# Designing a minibinder for an Actinomyces DUF6668 protein

The target was a DUF6668 family protein from an unclassified Actinomyces.

Target sequence: MPIPPPPAVVAARPWAPGVDGLTVRRHIRRSTVDGAPLLWIVGAHGGAGTSTWAHLLGAGDAGAAWPQHVNPTRLLSIVVCCRSTAAGLRAAQDVAIEWASGALPGQLVGLVVGADAPGRLPRELRDQLQITSGAFPHCVFVPWQAHWRFAKENDVNADHSRRINKIAATVAAWTERILG

Starting binder: MPKGYFELFADVIRETGSDDEDEIIELAVDEYLKERKIRDDKKTREKYKKKFSKSFDFFVERQR

Backbone model:
């Protein structure tokens, strides 16, 4: 059984797998970054939309990996993205559990769930979304954006729609009390 | 930063050593409602207890 840092005096998020019977399951790959942003967008899986949200928010794009800055005093704020599929929501839940274990550096801020298809989510996925959203400090659902399907990589525009800009502002507000 | 369900479960287990699901859920709901400034009335508490109970089984499965 792996041993995380044993807690003698509880500091922020000390965790020992096997303390209280809990086991850390490594789910998300780790990466090292050296960019200027303090906010980073992490995909719970591939194709989660991290490049889009990094652009909209002026944030770092970590892809499907959890970043740690090369400067260990530089604590990063993390927004996770996933698609509104059963697999996507499950991947987001797995990231949240790994975060809850204390194994991941930085600060988890929230989840952005992007609709994977037009139309309403089926009841089963809406139920799964409700459960998944409660695993994160904040969560927002992004409705299907048909025009993103037609856009080239370099044609993404922060002003594509008033709704997307409002959602981006909401996500940015999650971090304002943390980021200086 | 407010904590999500899984983080609250982990914190309660670590702080109390409890293996009682009902106790863990009650304590986690207490903190969730407090942190998010949600009114702690009977209807609201029962709504969150149901959500937390559904997610607790998932949490335990992944934490064995």
């Amino acid at each position: 059984m792996p041993i995380p840092p044993p807690p003698a005096v509880v500091a922020a998020r000390p965790w020992a797998p096997g303390v209280d019977g809990l086991t850390v399951r490594r789910h998300i790959r780790r990466s090292t970054v050296d960019g200027a942003p303090l906010l980073w967008i992490v995909g719970a899986h591939g194709g989660a939309g991290t490049s889009t949200w990094a652009h909209l928010l002026g944030a770092g794009d970590a892809g499907a990996a959890w970043p740690q800055h090369v400067n260990p005093t530089r604590l990063l704020s993390i927004v996770v993205c996933c698609r509104s599929t059963a697999a996507g929501l499950r991947a987001a839940q797995d990231v949240a559990i790994e975060w809850a274990s204390g194994a991941l550096p930085g600060q988890l801020v929230g989840l952005v769930v992007g609709a994977d298809a037009p139309g309403r989510l089926p009841r089963e996925l809406r139920d799964q979304l409700q459960i998944t959203s409660g695993a994160f400090p904040h969560c927002v659902f992004v409705p299907w954006q048909a025009h993103w399907r037609f856009a080239k990589e370099n044609d993404v525009n922060a002003d594509h729609s008033r709704r997307i800009n409002k959602i981006a502002a909401t996500v940015a507000a999650w971090t304002e009390r943390i980021l200086g | 930063m407010p904590k999500g369900y899984f983080e609250l479960f982990a914190d309660v287990i670590r702080e109390t050593g409890s293996d009682d699901e009902d106790e863990i859920i009650e304590l986690a709901v207490d903190e969730y409602l407090k942190e998010r400034k949600i009114r702690d009335d009977k209807k609201t508490r029962e709504k969150y207890k149901k959500k937390f109970s559904k997610s607790f089984d998932f949490f335990v499965e992944r934490q064995r």

All structures and binding effects here were computed rather than measured, and they may be mistaken.

## The binder's ends and the Ile97 surface

The first design made the substitution Gly4→Asn in the binder's opening loop, where glycine had grazed the target's Gly134, Ala135 and Phe136. The complex was predicted to be far weaker than with the template, the best design so far. No reliable binding pose emerged. Perhaps this spot had no room for a side chain, or needed glycine's backbone flexibility.

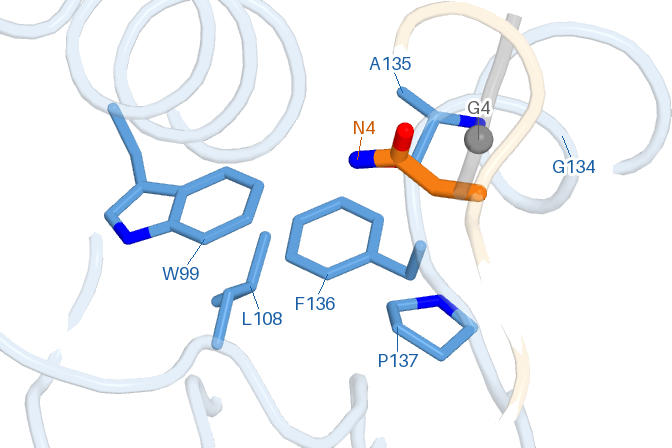
Gly4→Asn near the target's Gly134, Ala135 and Phe136, with the old side chain in gray, the new in orange and target residues in blue. Each close-up shows one of several predicted models, with close polar atoms joined by dashes; the discussion ignores those that don't recur across predictions.

Pro2→Met changed a residue that rested against the target's Pro137 and His138. This form was expected to grip about as tightly as the template. The pose shifted, Met2 only brushed those residues, and the binder's Met1 left Val109 and Pro137. Proline appeared dispensable, but the starting binder remained the template.

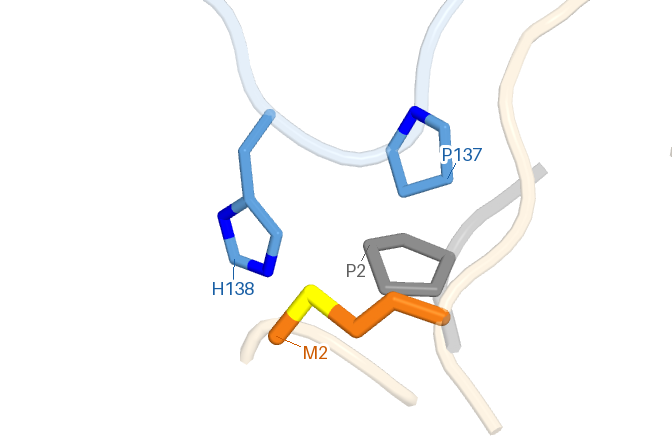
Pro2→Met beside the target's Pro137 and His138.

Phe58→Arg replaced a helix 3 ring that lay against the target's Gln93 and Ile97. The swap left a much weaker predicted binder, with no dependable pose. A charged side chain was probably a poor cover for nonpolar Ile97.

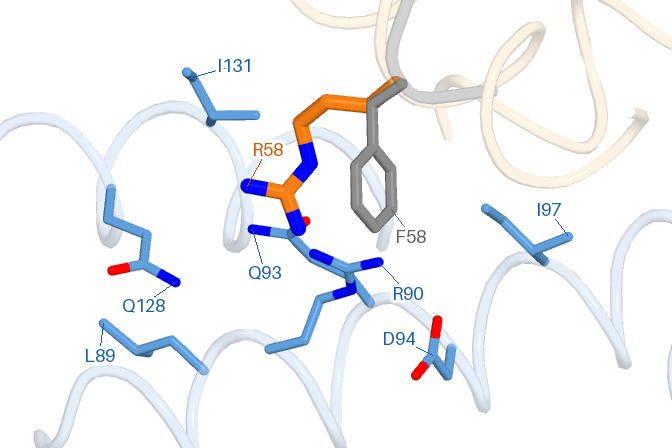
Phe58→Arg, laid onto the template's pose, near the target's Gln93, Ile97 and Ile131.

Next came Glu7→Gln/Arg64→Gln. Glu7, in helix 1, had hydrogen-bonded to the target's Trp99 and touched Ala100, while the terminal Arg64 had no stable partner. Following these substitutions, the binder was predicted to bind more tightly, and it became the template. Gln7 still touched Trp99, without the hydrogen bond. Gln64 settled against Thr23 and Arg25, and backbone hydrogen bonds now joined it to Thr23 and the binder's Arg62 to Arg25. Removing a positive charge may have let the tail approach the target's arginine, though neither substitution was tested alone.

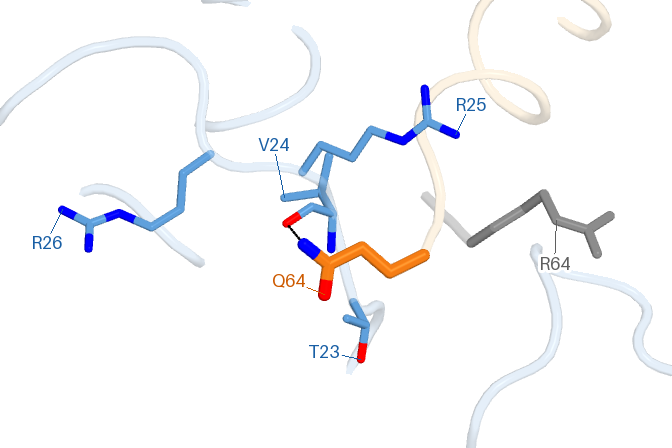
Arg64→Gln, with the old binder laid onto the new pose, beside the target's Thr23 and Arg25.

## The flanks of the site

Arg14→Met altered a helix 1 residue that hydrogen-bonded to the backbone of the target's Ser101. The modelled complex was far weaker than the template's. Methionine reached the target's Val9 instead, but it cannot donate a side-chain hydrogen bond, and the nonpolar contact was apparently a poor trade.

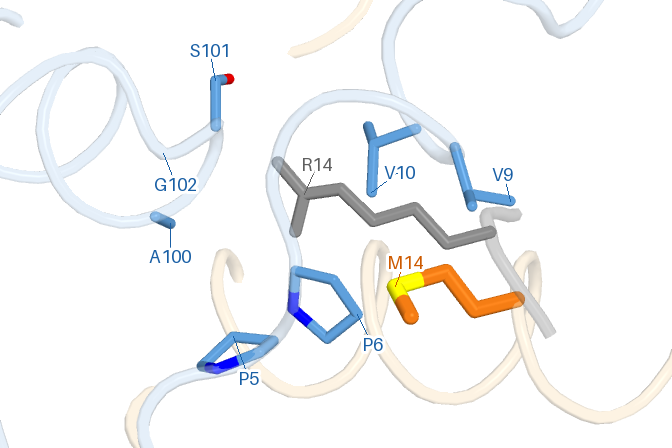
Arg14→Met near the target's Val9 and Ser101.

In Ile24→Leu/Gln63→Glu, the helix 2 isoleucine had leaned on the target's Trp15, and the glutamine had skimmed a patch including Leu22 and Thr23. This form was predicted to grip much less tightly. Neither new residue held a contact, the pose moved, and the binder's Arg62 lost its links to Arg25 and Asp94. The altered branching, the new charge or both could have been responsible.

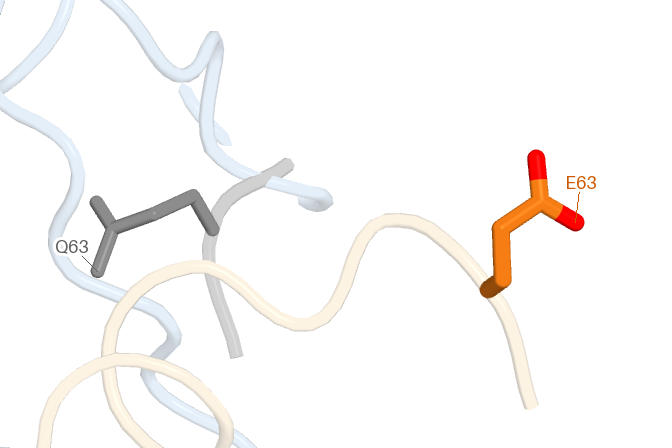
Gln63→Glu, with the old binder laid onto the new pose and no target residue close enough to draw.

Met1→Gln changed the binder's first residue, which nestled among the target's Val109, Pro137, His138 and Ile178. The swap produced a far weaker binder in the prediction. Glutamine kept only Ile178, and the binder's Tyr5 came away from Ile131 and Ala135. This largely nonpolar patch probably suited methionine better than a polar amide of similar length.

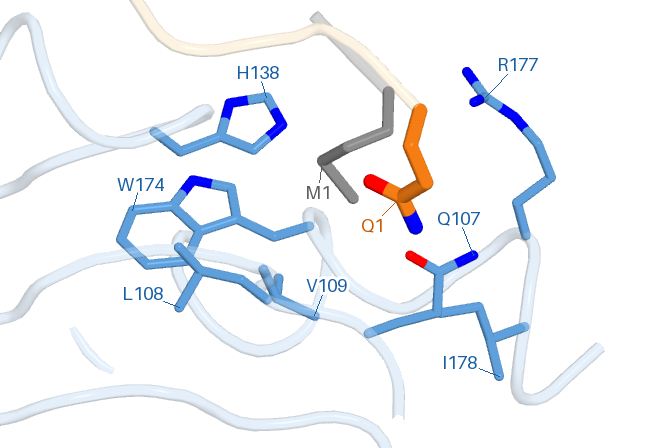
Met1→Gln near the target's Val109, His138 and Ile178.

## Around Ile97 and Leu22

Arg62→Leu replaced a helix 3 residue that formed a salt bridge with the target's Asp94, touched Ile97 and made the backbone bond to Arg25. With this substitution, the binder was expected to bind more tightly, and it became the new template. Leucine fitted against Arg90, Gln93 and Ile97. The binder's Gln7 also gained a hydrogen bond to Trp99, although Tyr5 lost Ile131 and Ala135. A neutral side chain may have been worth more than the salt bridge because it covered Ile97 without bringing positive charge near Arg90.

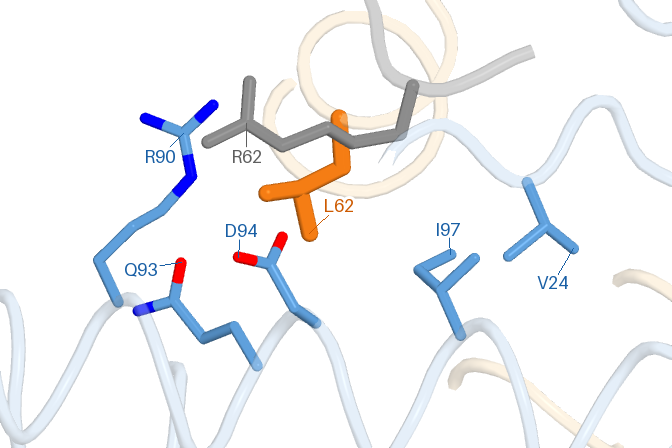
Arg62→Leu among the target's Arg90, Gln93, Asp94 and Ile97.

Phe59→Val shortened a helix 3 side chain that spanned the target's Leu22 and Ile97. The predicted complex was much weaker than the template's. Valine touched Trp15 instead, and the binder shifted, losing Gln7's hydrogen bond to Trp99. Valine was probably too small to bridge the original pair.

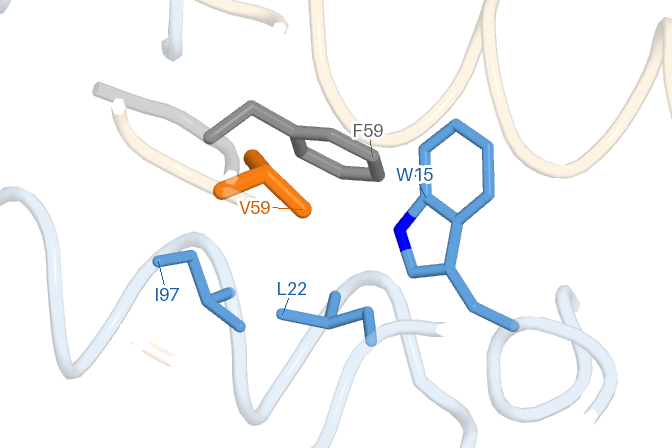
Phe59→Val near the target's Trp15, Leu22 and Ile97.

Phe6→Ser/Arg36→Gln involved a helix 1 ring seated on the target's Ala96, Ile97 and Ala135, and a helix 2 arginine hydrogen-bonded to Pro137's backbone. This form's computed grip was far looser, and no convincing pose was found. Serine could hardly fill the ring's space and glutamine may have fallen short of Pro137, but their effects could not be separated.

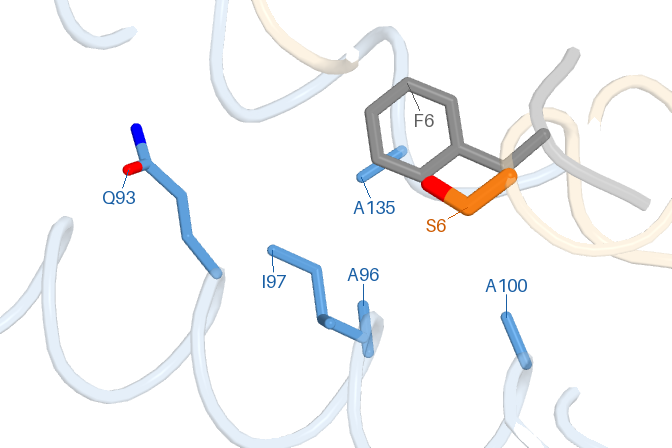
Phe6→Ser near the target's Ala96, Ile97 and Ala135.

## The Trp15 loop and its neighbors

Glu21→Asn changed a helix 2 residue in glancing contact with the target's Arg13. The swap left an about equally good predicted binder and was not kept. Asparagine found no lasting partner, suggesting that the charge at this edge had contributed little.

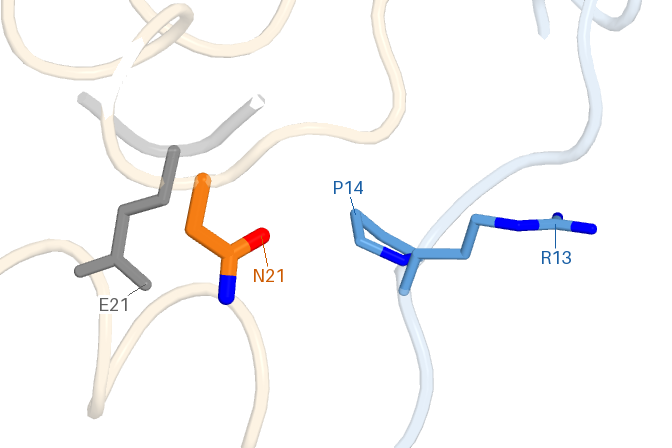
Glu21→Asn near the target's Arg13 and Pro14.

Phe6→Arg/Ile13→Val altered the ring on the target's Ala96, Ile97 and Ala135, along with a helix 1 isoleucine against Trp15. Following these substitutions, the binder was predicted to bind far less tightly and could not be placed reliably. Like serine, arginine probably suited the nonpolar patch poorly, though trimming Ile13 may also have mattered.

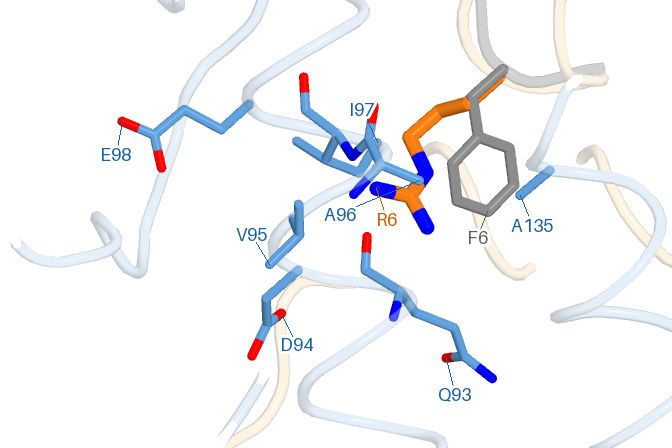
Phe6→Arg, laid onto the template's pose, near the target's Ala96, Ile97 and Ala135.

Asp19→Ala shortened a binder loop residue touching the target's Pro17. The complex was expected to hold about as tightly as the template's, which stayed in place. Alanine lost the contact, but the binder's Ile13 picked up Pro17, possibly compensating.

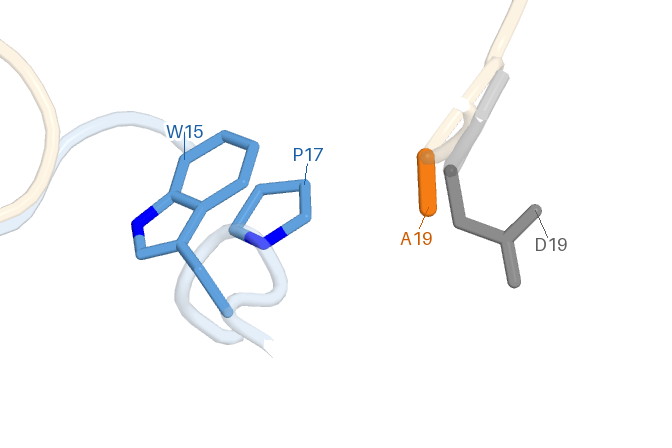
Asp19→Ala beside the target's Trp15 and Pro17.

Val60→Glu changed a helix 3 residue that sat against the target's Trp15. This form was predicted to grip far less tightly. Glutamate made no persistent contact, probably because its carboxylate favored water over the face of a tryptophan.

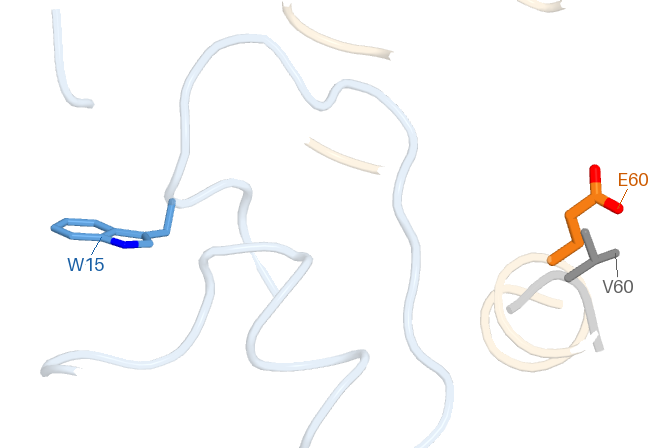
Val60→Glu beside the target's Trp15.

## Helix 1, helix 3 and the N-terminus

In Met1→Ala/Ala10→Val, methionine had lain against the target's Gln107, Val109 and Pro137, and alanine against Leu22. The swaps left a weaker predicted binder. Ala1 only grazed Gln107 and Ile178, while Val10 kept Leu22 and added Ala100. Losing methionine's nonpolar bulk would fit the glutamine result, but valine's share was unknown.

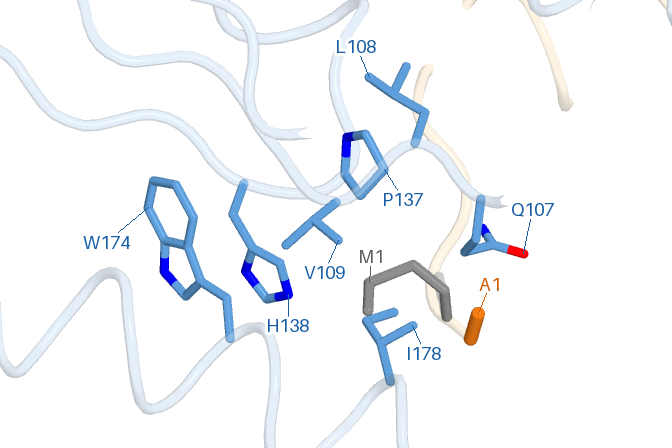
Met1→Ala near the target's Gln107, Val109, Pro137 and Ile178.

Phe56→Tyr/Leu62→Tyr changed two helix 3 residues, the first touching the target's Trp15 and the second Arg90, Gln93 and Ile97. With both, the binder was expected to bind about as tightly as the template, which was retained. Tyr56 lost Trp15. Tyr62 kept Ile97 and hydrogen-bonded to Asp94 and, through its backbone, to Arg25. Gains and losses may have cancelled.

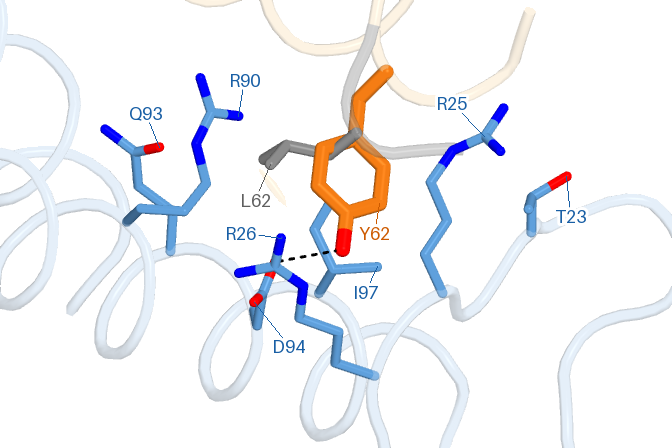
Leu62→Tyr near the target's Arg25, Asp94 and Ile97.

## What the target wants

The best design carried Glu7→Gln/Arg62→Leu/Arg64→Gln and was predicted to bind far more tightly than the starting binder.

Final binder: MPKGYFQLFADVIRETGSDDEDEIIELAVDEYLKERKIRDDKKTREKYKKKFSKSFDFFVELQQ

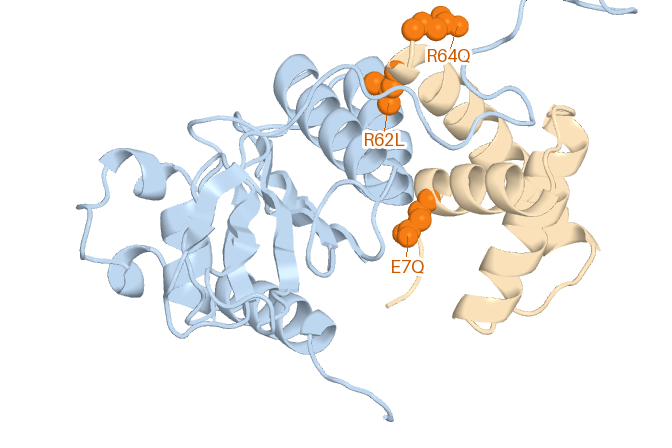
The final complex, with the target in pale blue, the binder in pale orange and the substituted side chains as orange spheres.

The predictions favored large nonpolar side chains around the target's Ile97: the binder's Phe58, Phe59 and probably Phe6, which was only changed in pairs. Position 62 did well with neutral leucine and seemed to accept tyrosine. They also favored Met1 near the target's Val109 and Pro137, and nonpolar cover for Trp15 from Val60, perhaps helped by Ile13 and Ile24.

Among the binder's polar positions, the predictions favored keeping Arg14 and, less certainly, Arg36, both of which had reached target backbone. Glutamines at 7 and 64 were favored as a pair, near the target's Trp99 and Arg25 respectively. Binder positions 2, 19 and 21 tolerated the changes tried. The moves to avoid were replacing Gly4 with something bulkier, shrinking the main nonpolar side chains, and putting charged or polar groups in their place.